# A nanobody against an Engystomops pustulosus NTR domain protein

The target was an NTR domain-containing protein from the frog Engystomops pustulosus, possibly a single domain of it. Its site combined β-strands with a loop and helical residues. The binder was a 126-residue nanobody.

Target sequence: MCKNCHPAEIQCRVFYGGPDKSILISTLCSGAVCQCAEGSCPTRRRSVDLKEDRRQFACYSPRVVFGYRVTVVDTRKEEAFTVYTVHINEVLQKHADEKIRAGETRYFYQRSSCKMQLSNNKEYLIMGQDGQTKDQEGRMRYLLESNSWVEELAGPQVCKATRNRNACNEMTNFIDDYREHGCKV

Starting nanobody: EVQLLESGGGLVQAGDSLRLSCAASGRTSSILATGWFRQAPGKEREFVAAISVVGGRTYYADSVKGRFTISRDNAKNTVYLQMNSLKPEDTAIYYCAASTTAYLDEIKPEDYYQYWGQGTQVTVSS

Modelled complex:
């Protein structure tokens, strides 16, 4: 599984502590410098056909350190990354990003080699483990990877259809319960 | 648990202006968009204008564009519809509506909105 990050074979860069630096992500390989592994790529889920358990992911696999409802407002490429600019619609859980509030903007980074694409003007549930890296101004940097939950939420038109009623109810019930109780039962 | 209360309706002459207000109470922090709809006698209810918290984006029906302006006062949890150059065709019951979603491409249909006010009458005489 592990590969040496040789310039001729694999070149991976991620942000490291600031916009002027390239970050080498060390993979699970002992002694390897980095690997742009496909296992580091996020996947996009959809509420209407979700087969995974949201609560299990958020609370027990291991507990996520943030959970936001967001709208993607812009998408651009910056060298090795696709960068999503998001509007924070609701903060369900937070930890390291202490000052985050609904209405604010955040930036989510994805390796450009990953196939996932988020669509502008759509609403997503994002929950994850990463969120401890800050830039020089103390602003949080969010890296989307395989341990990120990225779910396209169902909109009102989709939820009108009878075939989607159960999925939309489960989506709404999770978000409402998580807002009120977090991981407590 | 969002309540919406419209005000500012009334009887005016063609060419006059009116400003409608939609005051929100309850869980107002959950509101991500506010819209205005209207229903004339014998017609289906139609979209007039909407404003989203996402970038303050505004949306208008073609029939009112350039004459109506939607705006929001965040401190008062109130959305306004400034209606200028009123015409007899603008006569209708005007409804305020609120949504807890920010799926912006679908903001004009009525089912985007979960909460509705009681409506306020606007009558424009010739």
């Amino acid at each position: 599984m592990c590969k040496n990050c040789h310039p001729a074979e694999i070149q991976c860069r991620v942000f490291y502590g600031g916009p002027d630096k390239s970050i080498l992500i060390s993979t699970l390989c002992s002694g390897a410098v980095c690997q742009c592994a496909e296992g580091s790529c996020p996947t996009r889920r959809r509420s209407v056909d979700l087969k995974e358990d949201r609560r299990q992911f958020a609370c027990y696999s291991p507990r996520v350190v943030f959970g936001y409802r967001v709208t993607v407002v812009d998408t651009r490429k910056e060298e090795a990354f696709t960068v999503y600019t998001v509007h924070i619609n609701e903060v369900l859980q937070k930890h390291a990003d202490e000052k985050i509030r609904a209405g604010e903007t955040r930036y989510f980074y994805q390796r450009s080699s990953c196939k996932m694409q988020l669509s502008n003007n759509k609403e997503y549930l994002i929950m994850g483990q990463d969120g401890q890296t800050k830039d020089q101004e103390g602003r949080m940097r969010y890296l989307l990877e395989s341990n990120s939950w990225v779910e396209e939420l169902a909109g009102p038109q989709v939820c009108k259809a009878t075939r989607n009623r159960n999925a939309c109810n489960e989506m709404t019930n999770f978000i409402d319960d998580y807002r009120e109780h977090g991981c407590k039962v | 648990e969002v309540q919406l209360l419209e005000s500012g309706g009334g009887l005016v002459q063609a060419g006059d202006s009116l400003r409608l207000s939609c005051a929100a109470s309850g869980r107002t922090s959950s509101i991500l968009a506010t819209g205005w709809f209207r229903q004339a006698p014998g017609k289906e209810r139609e979209f007039v204008a909407a404003i989203s918290v996402v970038g303050g984006r505004t949306y208008y029906a073609d029939s009112v564009k350039g004459r109506f302006t939607i705006s929001r006062d965040n401190a008062k949890n109130t959305v306004y519809l400034q209606m200028n150059s009123l015409k007899p065709e603008d006569t209708a019951i005007y409804y305020c509506a609120a949504s807890t979603t920010a799926y912006l491409d679908e903001i004009k249909p009525e089912d985007y909105y979960q909460y509705w006010g009681q409506g306020t009458q606007v009558t424009v005489s010739s």

The target's strands contributed Arg69, Thr71, Val73, His87, Asn89 and Asn121 to Glu123. The loop spanned Leu153 to Gly155, and the helical residues were Pro156 to Val158, Lys160 and Met171. Numbering is sequential along each chain and follows no antibody scheme.

All structures and binding effects were computational predictions, with no experimental measurements behind them. Each trial made substitutions in the best nanobody so far, called the parent.

## CDR3 between the target's strands and loop

Trial 1 combined Y103R and D111E, and predicted binding was essentially unchanged. Tyr103 had rested against target Lys122 and Gly155. Arginine formed a salt bridge with target Glu152 and a hydrogen bond to the Leu153 backbone, but brought positive charge near Lys122. Glu111 preserved the salt bridge to target Lys160, while binder Asp105 lost target Asn121. Gains and losses may have cancelled, and the parent stayed.

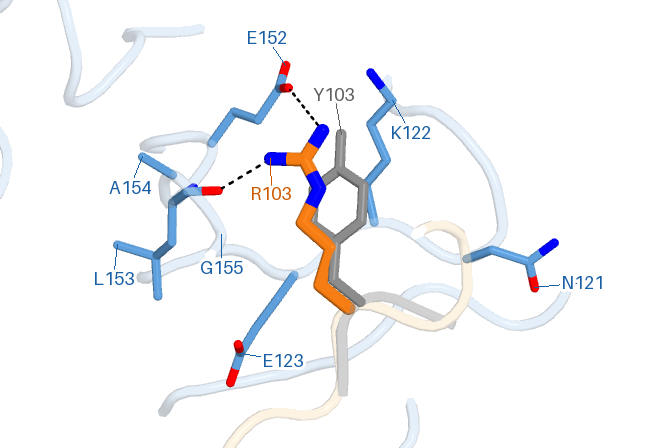
Y103R near target Lys122, Glu152 and Leu153, with the old side chain gray, the new one orange and target residues blue. Only one of the repeated predictions is pictured each time, with dashes for its possible hydrogen bonds; a bond that most other predictions lack is treated as absent in the text.

In trial 2, T101R greatly improved predicted binding. Threonine had only grazed target Arg69, Glu123 and Pro156. Arginine made a salt bridge with Glu123, hydrogen-bonded to the target's Ala154 backbone and lay against Pro156. Binder Tyr103 and Glu106 also gained hydrogen bonds. The long, charged side chain apparently earned enough to outweigh repulsion from Arg69, and this design became the parent.

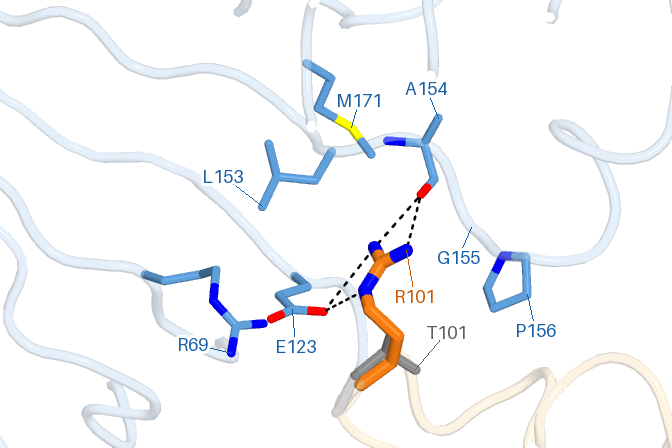
T101R among target Arg69, Glu123, Ala154 and Pro156.

Trial 3, L104Q, was predicted to weaken binding sharply. Leu104 had nestled against target Thr71 and Asn121, with a backbone-to-backbone hydrogen bond to the latter. The variant could not be placed reliably, suggesting that a polar amide was a poor replacement for this hydrophobic contact.

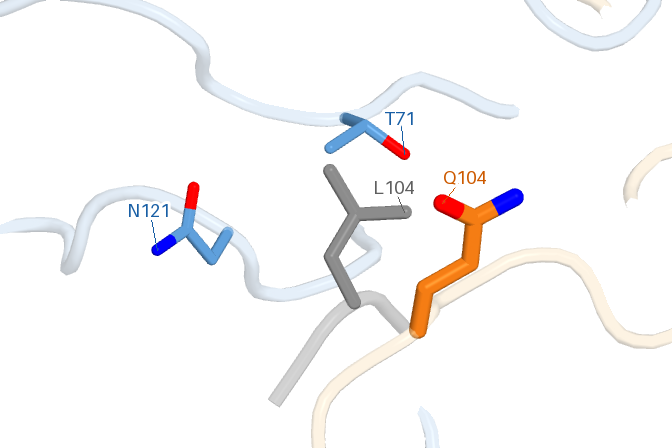
L104Q laid onto the parent's pose, beside target Thr71 and Asn121.

With Y103N in trial 4, predicted affinity rose. The tyrosine had touched target Lys122, Glu123 and Gly155 and hydrogen-bonded to Glu152. Asparagine instead bonded to the target's Leu153 backbone, and binder Glu106 stopped resting against target Gln157. Arg103 had made the Leu153 bond without a net gain, so small size or neutrality may have mattered more. Asn103 was carried forward.

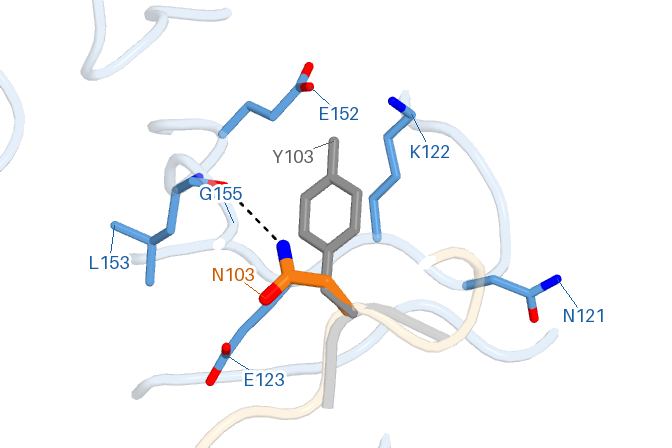
Y103N near target Lys122, Glu152 and Leu153.

## CDR1, CDR2 and the helical edge

Trial 5 paired L32I with Y112R, and the design ranked far lower. In the parent, Leu32 of CDR1 met target Asn89, and Tyr112 of CDR3 met target Pro156. No dependable pose emerged, so neither the altered branching nor the exchange of a ring for a charge could be singled out.

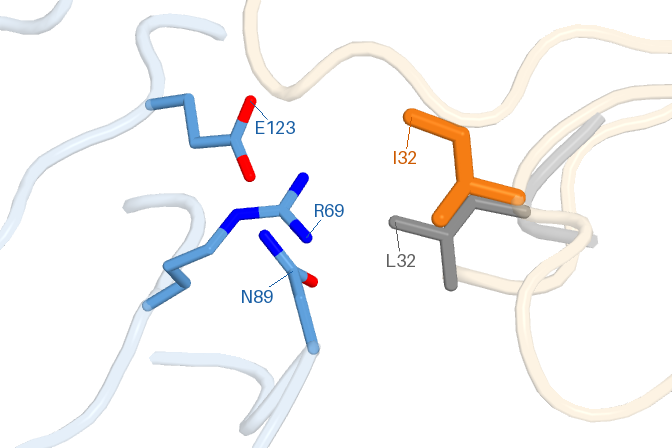
L32I laid onto the parent's pose, near target Arg69, Asn89 and Glu123.

R57Y and D111Y, in trial 6, greatly reduced predicted binding. Arg57 of CDR2 had hydrogen-bonded to target Asn121, whereas tyrosine found no lasting partner. Tyr111 spread across target Pro156, Gln157 and Lys160 but gave up the Lys160 salt bridge. Binder Asn103 and Asp105 also changed partners. The added aromatic contact apparently did not repay the lost polar interactions.

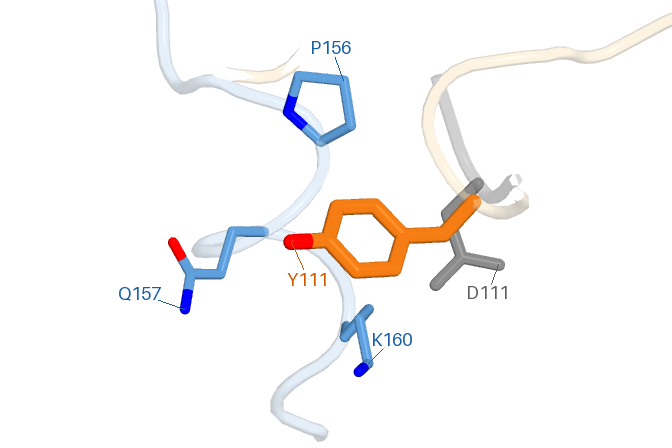
D111Y beside target Pro156, Gln157 and Lys160.

Predicted affinity fell steeply with G56D in trial 7. Gly56 had no persistent target contact, and the variant's placement was uncertain, so contacts offered no explanation. CDR2 may have needed a backbone conformation that glycine adopts more easily.

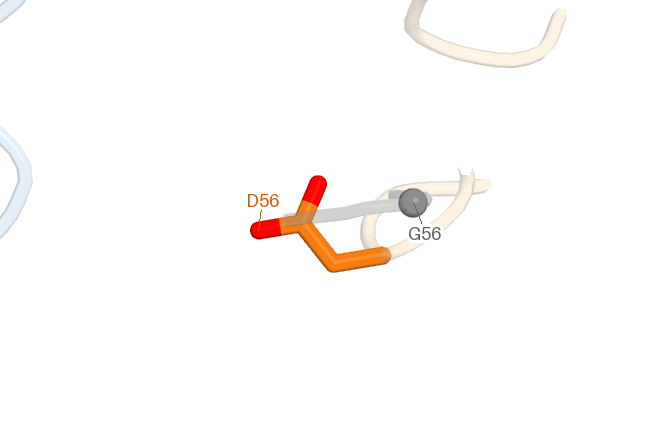
G56D laid onto the parent's pose, with no target residue close enough to draw.

Trial 8 introduced A33S and ranked much lower. Neither residue at this CDR1 position consistently touched the target, although binder Asp111 lost its salt bridge to target Lys160. The hydroxyl may have disturbed the nanobody's own packing, but the contacts left the size of the drop unexplained.

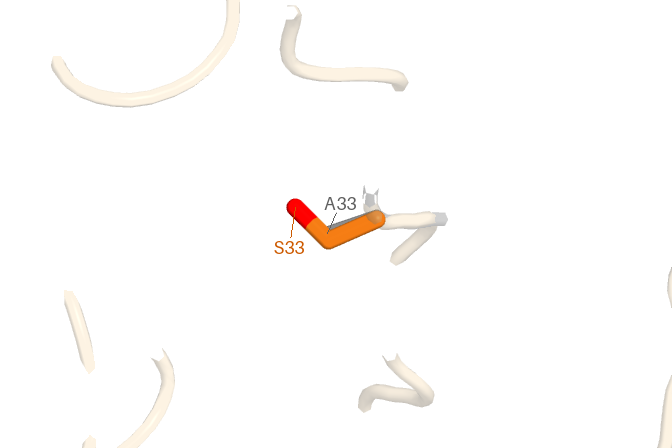
A33S with the parent laid onto the new pose and no target residue close enough to draw.

In trial 9, L32F was predicted to weaken binding greatly. Phenylalanine still met target Asn89, and binder Arg57 and Ala102 gained contacts. However, Ala102, Asn103 and Asp105 lost hydrogen bonds to target Glu123, Leu153 and Asn121, respectively. The larger ring may have nudged CDR3 out of position.

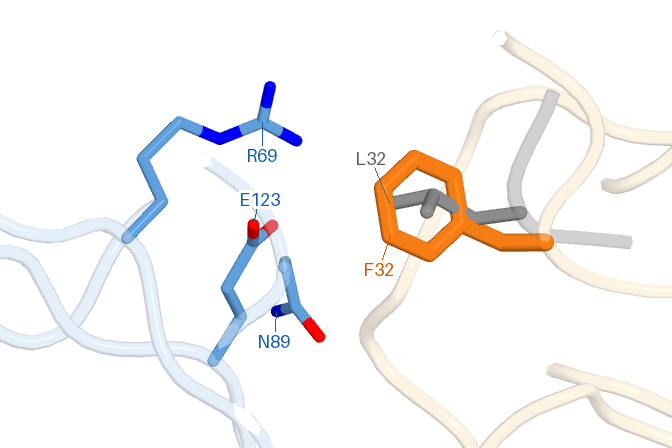
L32F near target Arg69, Asn89 and Glu123.

Trial 10 brought G55L and P109T together, and predicted binding improved. Leu55 reached target Val73, a hydrophobic partner that glycine had left unused. Thr109 settled against target Gln157, which proline had only brushed. Binder Asp105 exchanged its hydrogen bond to target Asn121 for a salt bridge with Lys122. Binder Glu106 gained contact with target Gln157 and a hydrogen bond to the Val158 backbone, while Asn103 lost its bond to target Leu153. Both substitutions entered the parent, their separate contributions unknown.

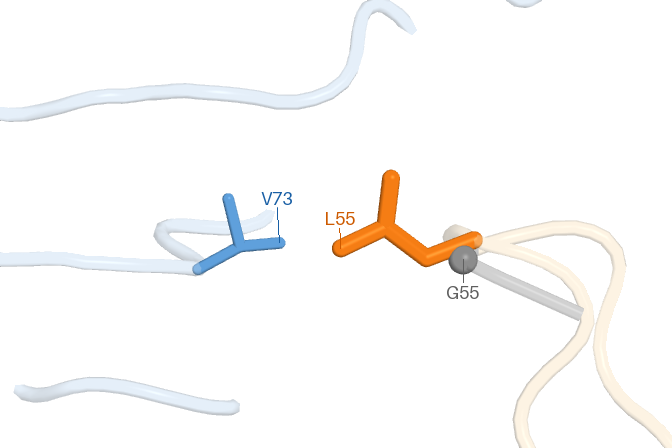
G55L beside target Val73.

## The CDR3 core and neighbouring CDR1

R101F with A102R ranked far lower in trial 11. Phenylalanine could not reproduce Arg101's salt bridge to target Glu123. Ala102 had held its backbone close enough to hydrogen-bond with target Thr71 and Glu123, perhaps leaving little room for arginine. Without a trustworthy pose, both explanations remained tentative.

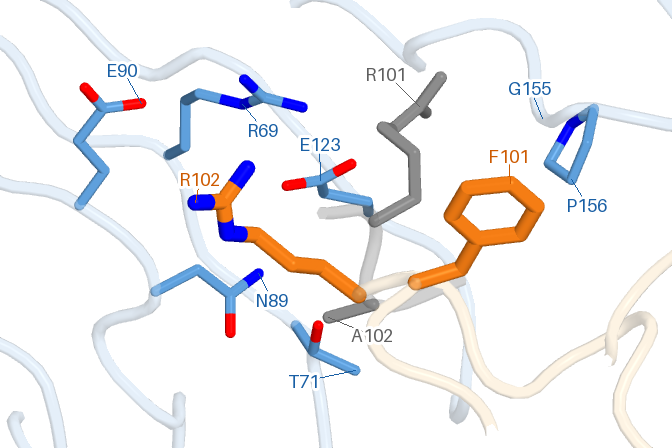
R101F and A102R near target Arg69, Thr71, Glu123 and Pro156.

L32A, in trial 12, sharply reduced predicted binding and left the complex poorly defined. Alanine was probably too short to replace leucine against target Asn89. Since phenylalanine had also ranked far lower, the position seemed to need a particular size and shape.

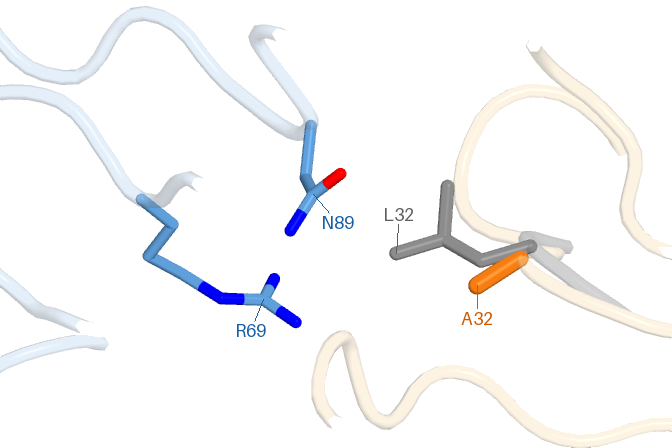
L32A laid onto the parent's pose, near target Arg69 and Asn89.

Trial 13 combined R101K and E106N, and predicted affinity dropped heavily. Lysine retained the charge but lacked the guanidinium group of Arg101, which had engaged target Glu123 and Ala154. Asparagine was shorter than Glu106, which had lain along target Gly155 to Gln157 and hydrogen-bonded to the Gln157 and Val158 backbone. No reliable pose showed which change mattered.

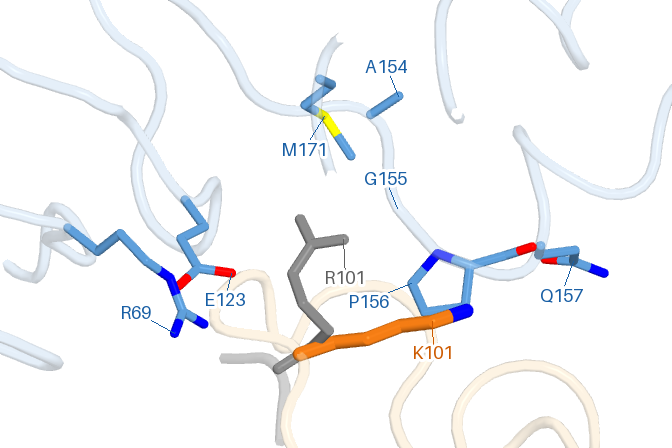
R101K laid onto the parent's pose, among target Arg69, Glu123, Ala154 and Pro156.

For D105Q in trial 14, predicted binding was greatly reduced. Asp105 had sat against target Lys122 in a salt bridge that neutral glutamine could not form. Losing the charge was a plausible cause, although the variant's position on the target was unresolved.

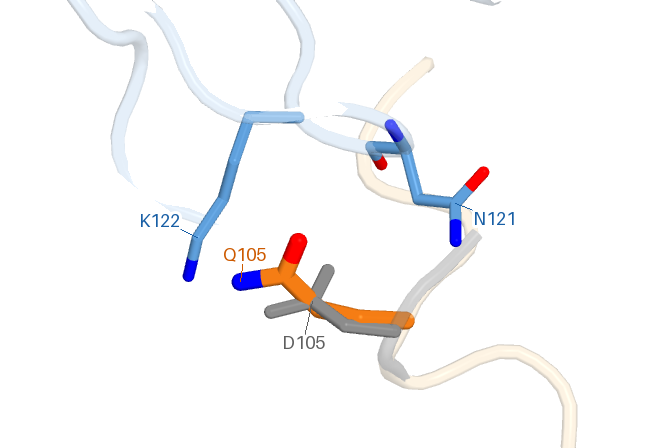
D105Q laid onto the parent's pose, beside target Asn121 and Lys122.

## Contacts along the helix and strands

Y112G was predicted to weaken binding in trial 15. Tyrosine had covered target Pro156, a natural partner for an aromatic ring, while glycine scarcely reached it. Binder Glu106 lost its bond to target Val158 and Thr109 left target Gln157, suggesting that the ring also steadied its neighbours.

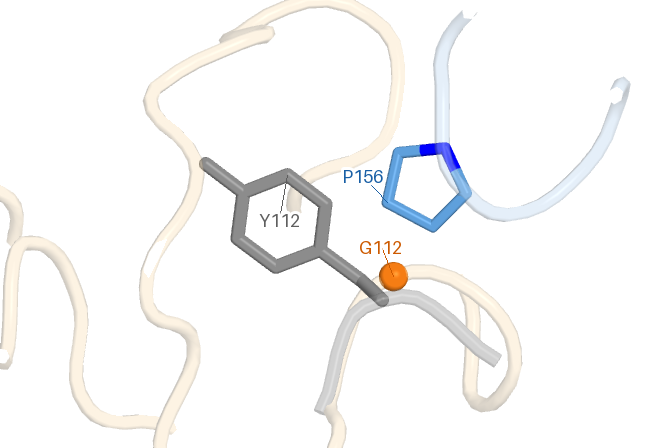
Y112G beside target Pro156.

Trial 16, L104P with D111A, ranked much lower. Proline still touched target Asn121 but lost Thr71 and the backbone hydrogen bond, consistent with its lack of an amide hydrogen. Ala111 touched target Gln157 and Lys160, as aspartate had. Binder Asp105, Glu106 and Thr109 also lost interactions. The proline was the likelier cause, but it was not tested alone.

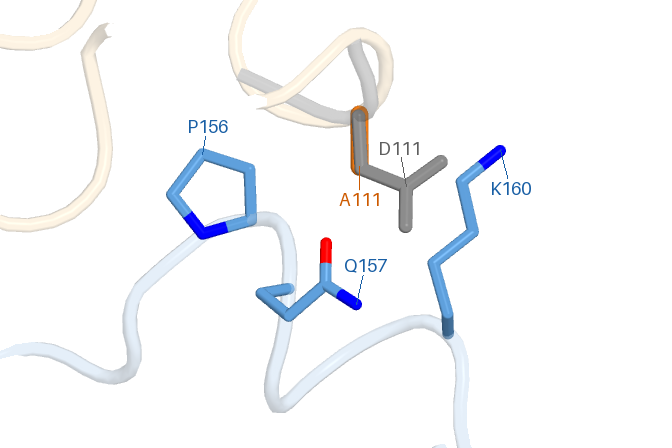
D111A beside target Pro156, Gln157 and Lys160.

With V54P and L55F in trial 17, predicted affinity fell sharply. Val54 had rested on target Thr71 and His87, and Leu55 on Val73. The nanobody shifted, bringing Pro54 to target Tyr107 and Phe55 to target Glu78 and Val83. Binder Val53 lost its backbone hydrogen bond to target His87, and Tyr112 left target Pro156. The stiffer, bulkier CDR2 apparently no longer suited its original site.

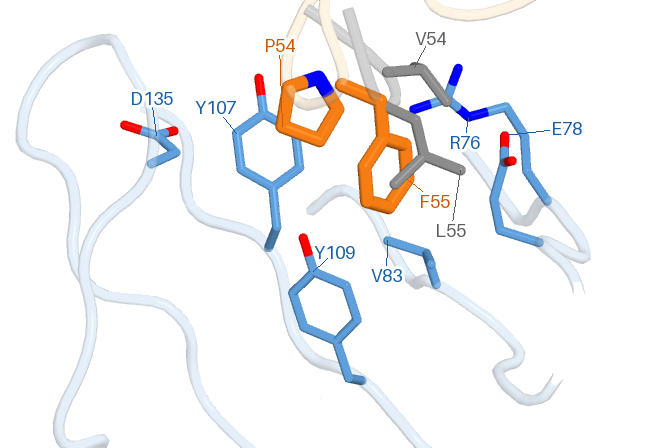
V54P and L55F with the parent laid onto the new pose, near target Glu78, Val83 and Tyr107.

In trial 18, R101S reduced predicted binding. Serine kept contact with target Pro156 and removed the like charge beside Arg69, but lost the bonds to Glu123 and Ala154. Binder Leu32 and Glu106 lost interactions too. As with the original threonine, a short hydroxyl side chain seemed unable to match arginine's reach and charge.

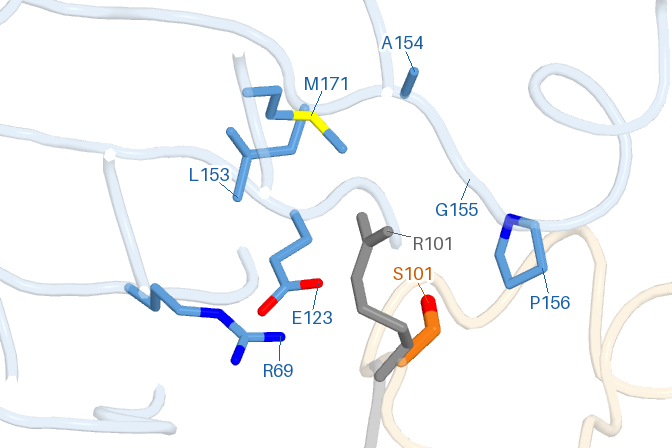
R101S among target Arg69, Glu123, Ala154 and Pro156.

## The assembled interface

The best design came from trial 10 and carried G55L, T101R, Y103N and P109T. It ranked far higher than the starting nanobody, and its interface was predicted with confidence.

Final nanobody: EVQLLESGGGLVQAGDSLRLSCAASGRTSSILATGWFRQAPGKEREFVAAISVVLGRTYYADSVKGRFTISRDNAKNTVYLQMNSLKPEDTAIYYCAASTRANLDEIKTEDYYQYWGQGTQVTVSS

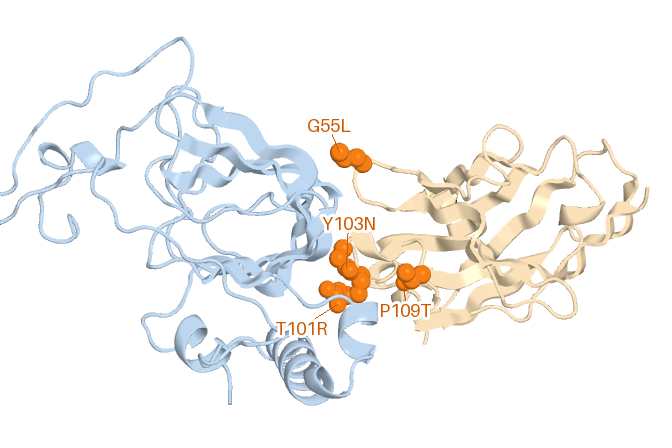
The final complex, with the target pale blue, the nanobody pale orange and side chains that differ from the start as orange spheres.

The predictions favored a CDR3 spanning the target's strands, loop and helix. Its clearest preferences were arginine at 101, reaching target Glu123 and Ala154, leucine at 104 against target Thr71 and Asn121, and an acid at 105 facing target Lys122. Small, neutral asparagine suited 103, and tyrosine at 112 covered target Pro156. Binder Thr100, Ala102 and Leu104 supplied backbone hydrogen bonds to the strands, while Glu106, Thr109 and Asp111 lined the helix.

In the other loops, the predictions favored leucine at 32 against target Asn89, with Ala33 and Gly56 left intact despite their lack of steady contacts. Binder Val54 and Leu55 offered aliphatic surfaces to target Thr71, His87 and Val73, and Arg57 bonded to target Asn121, though these were changed only in pairs.

The predictions argued against resizing Leu32, shortening Arg101, making Leu104 polar, neutralizing Asp105 or removing the Tyr112 ring. Prolines at 54 and 104 also warranted caution, since each appeared in a much lower-ranked pair that lost backbone hydrogen bonding to the target.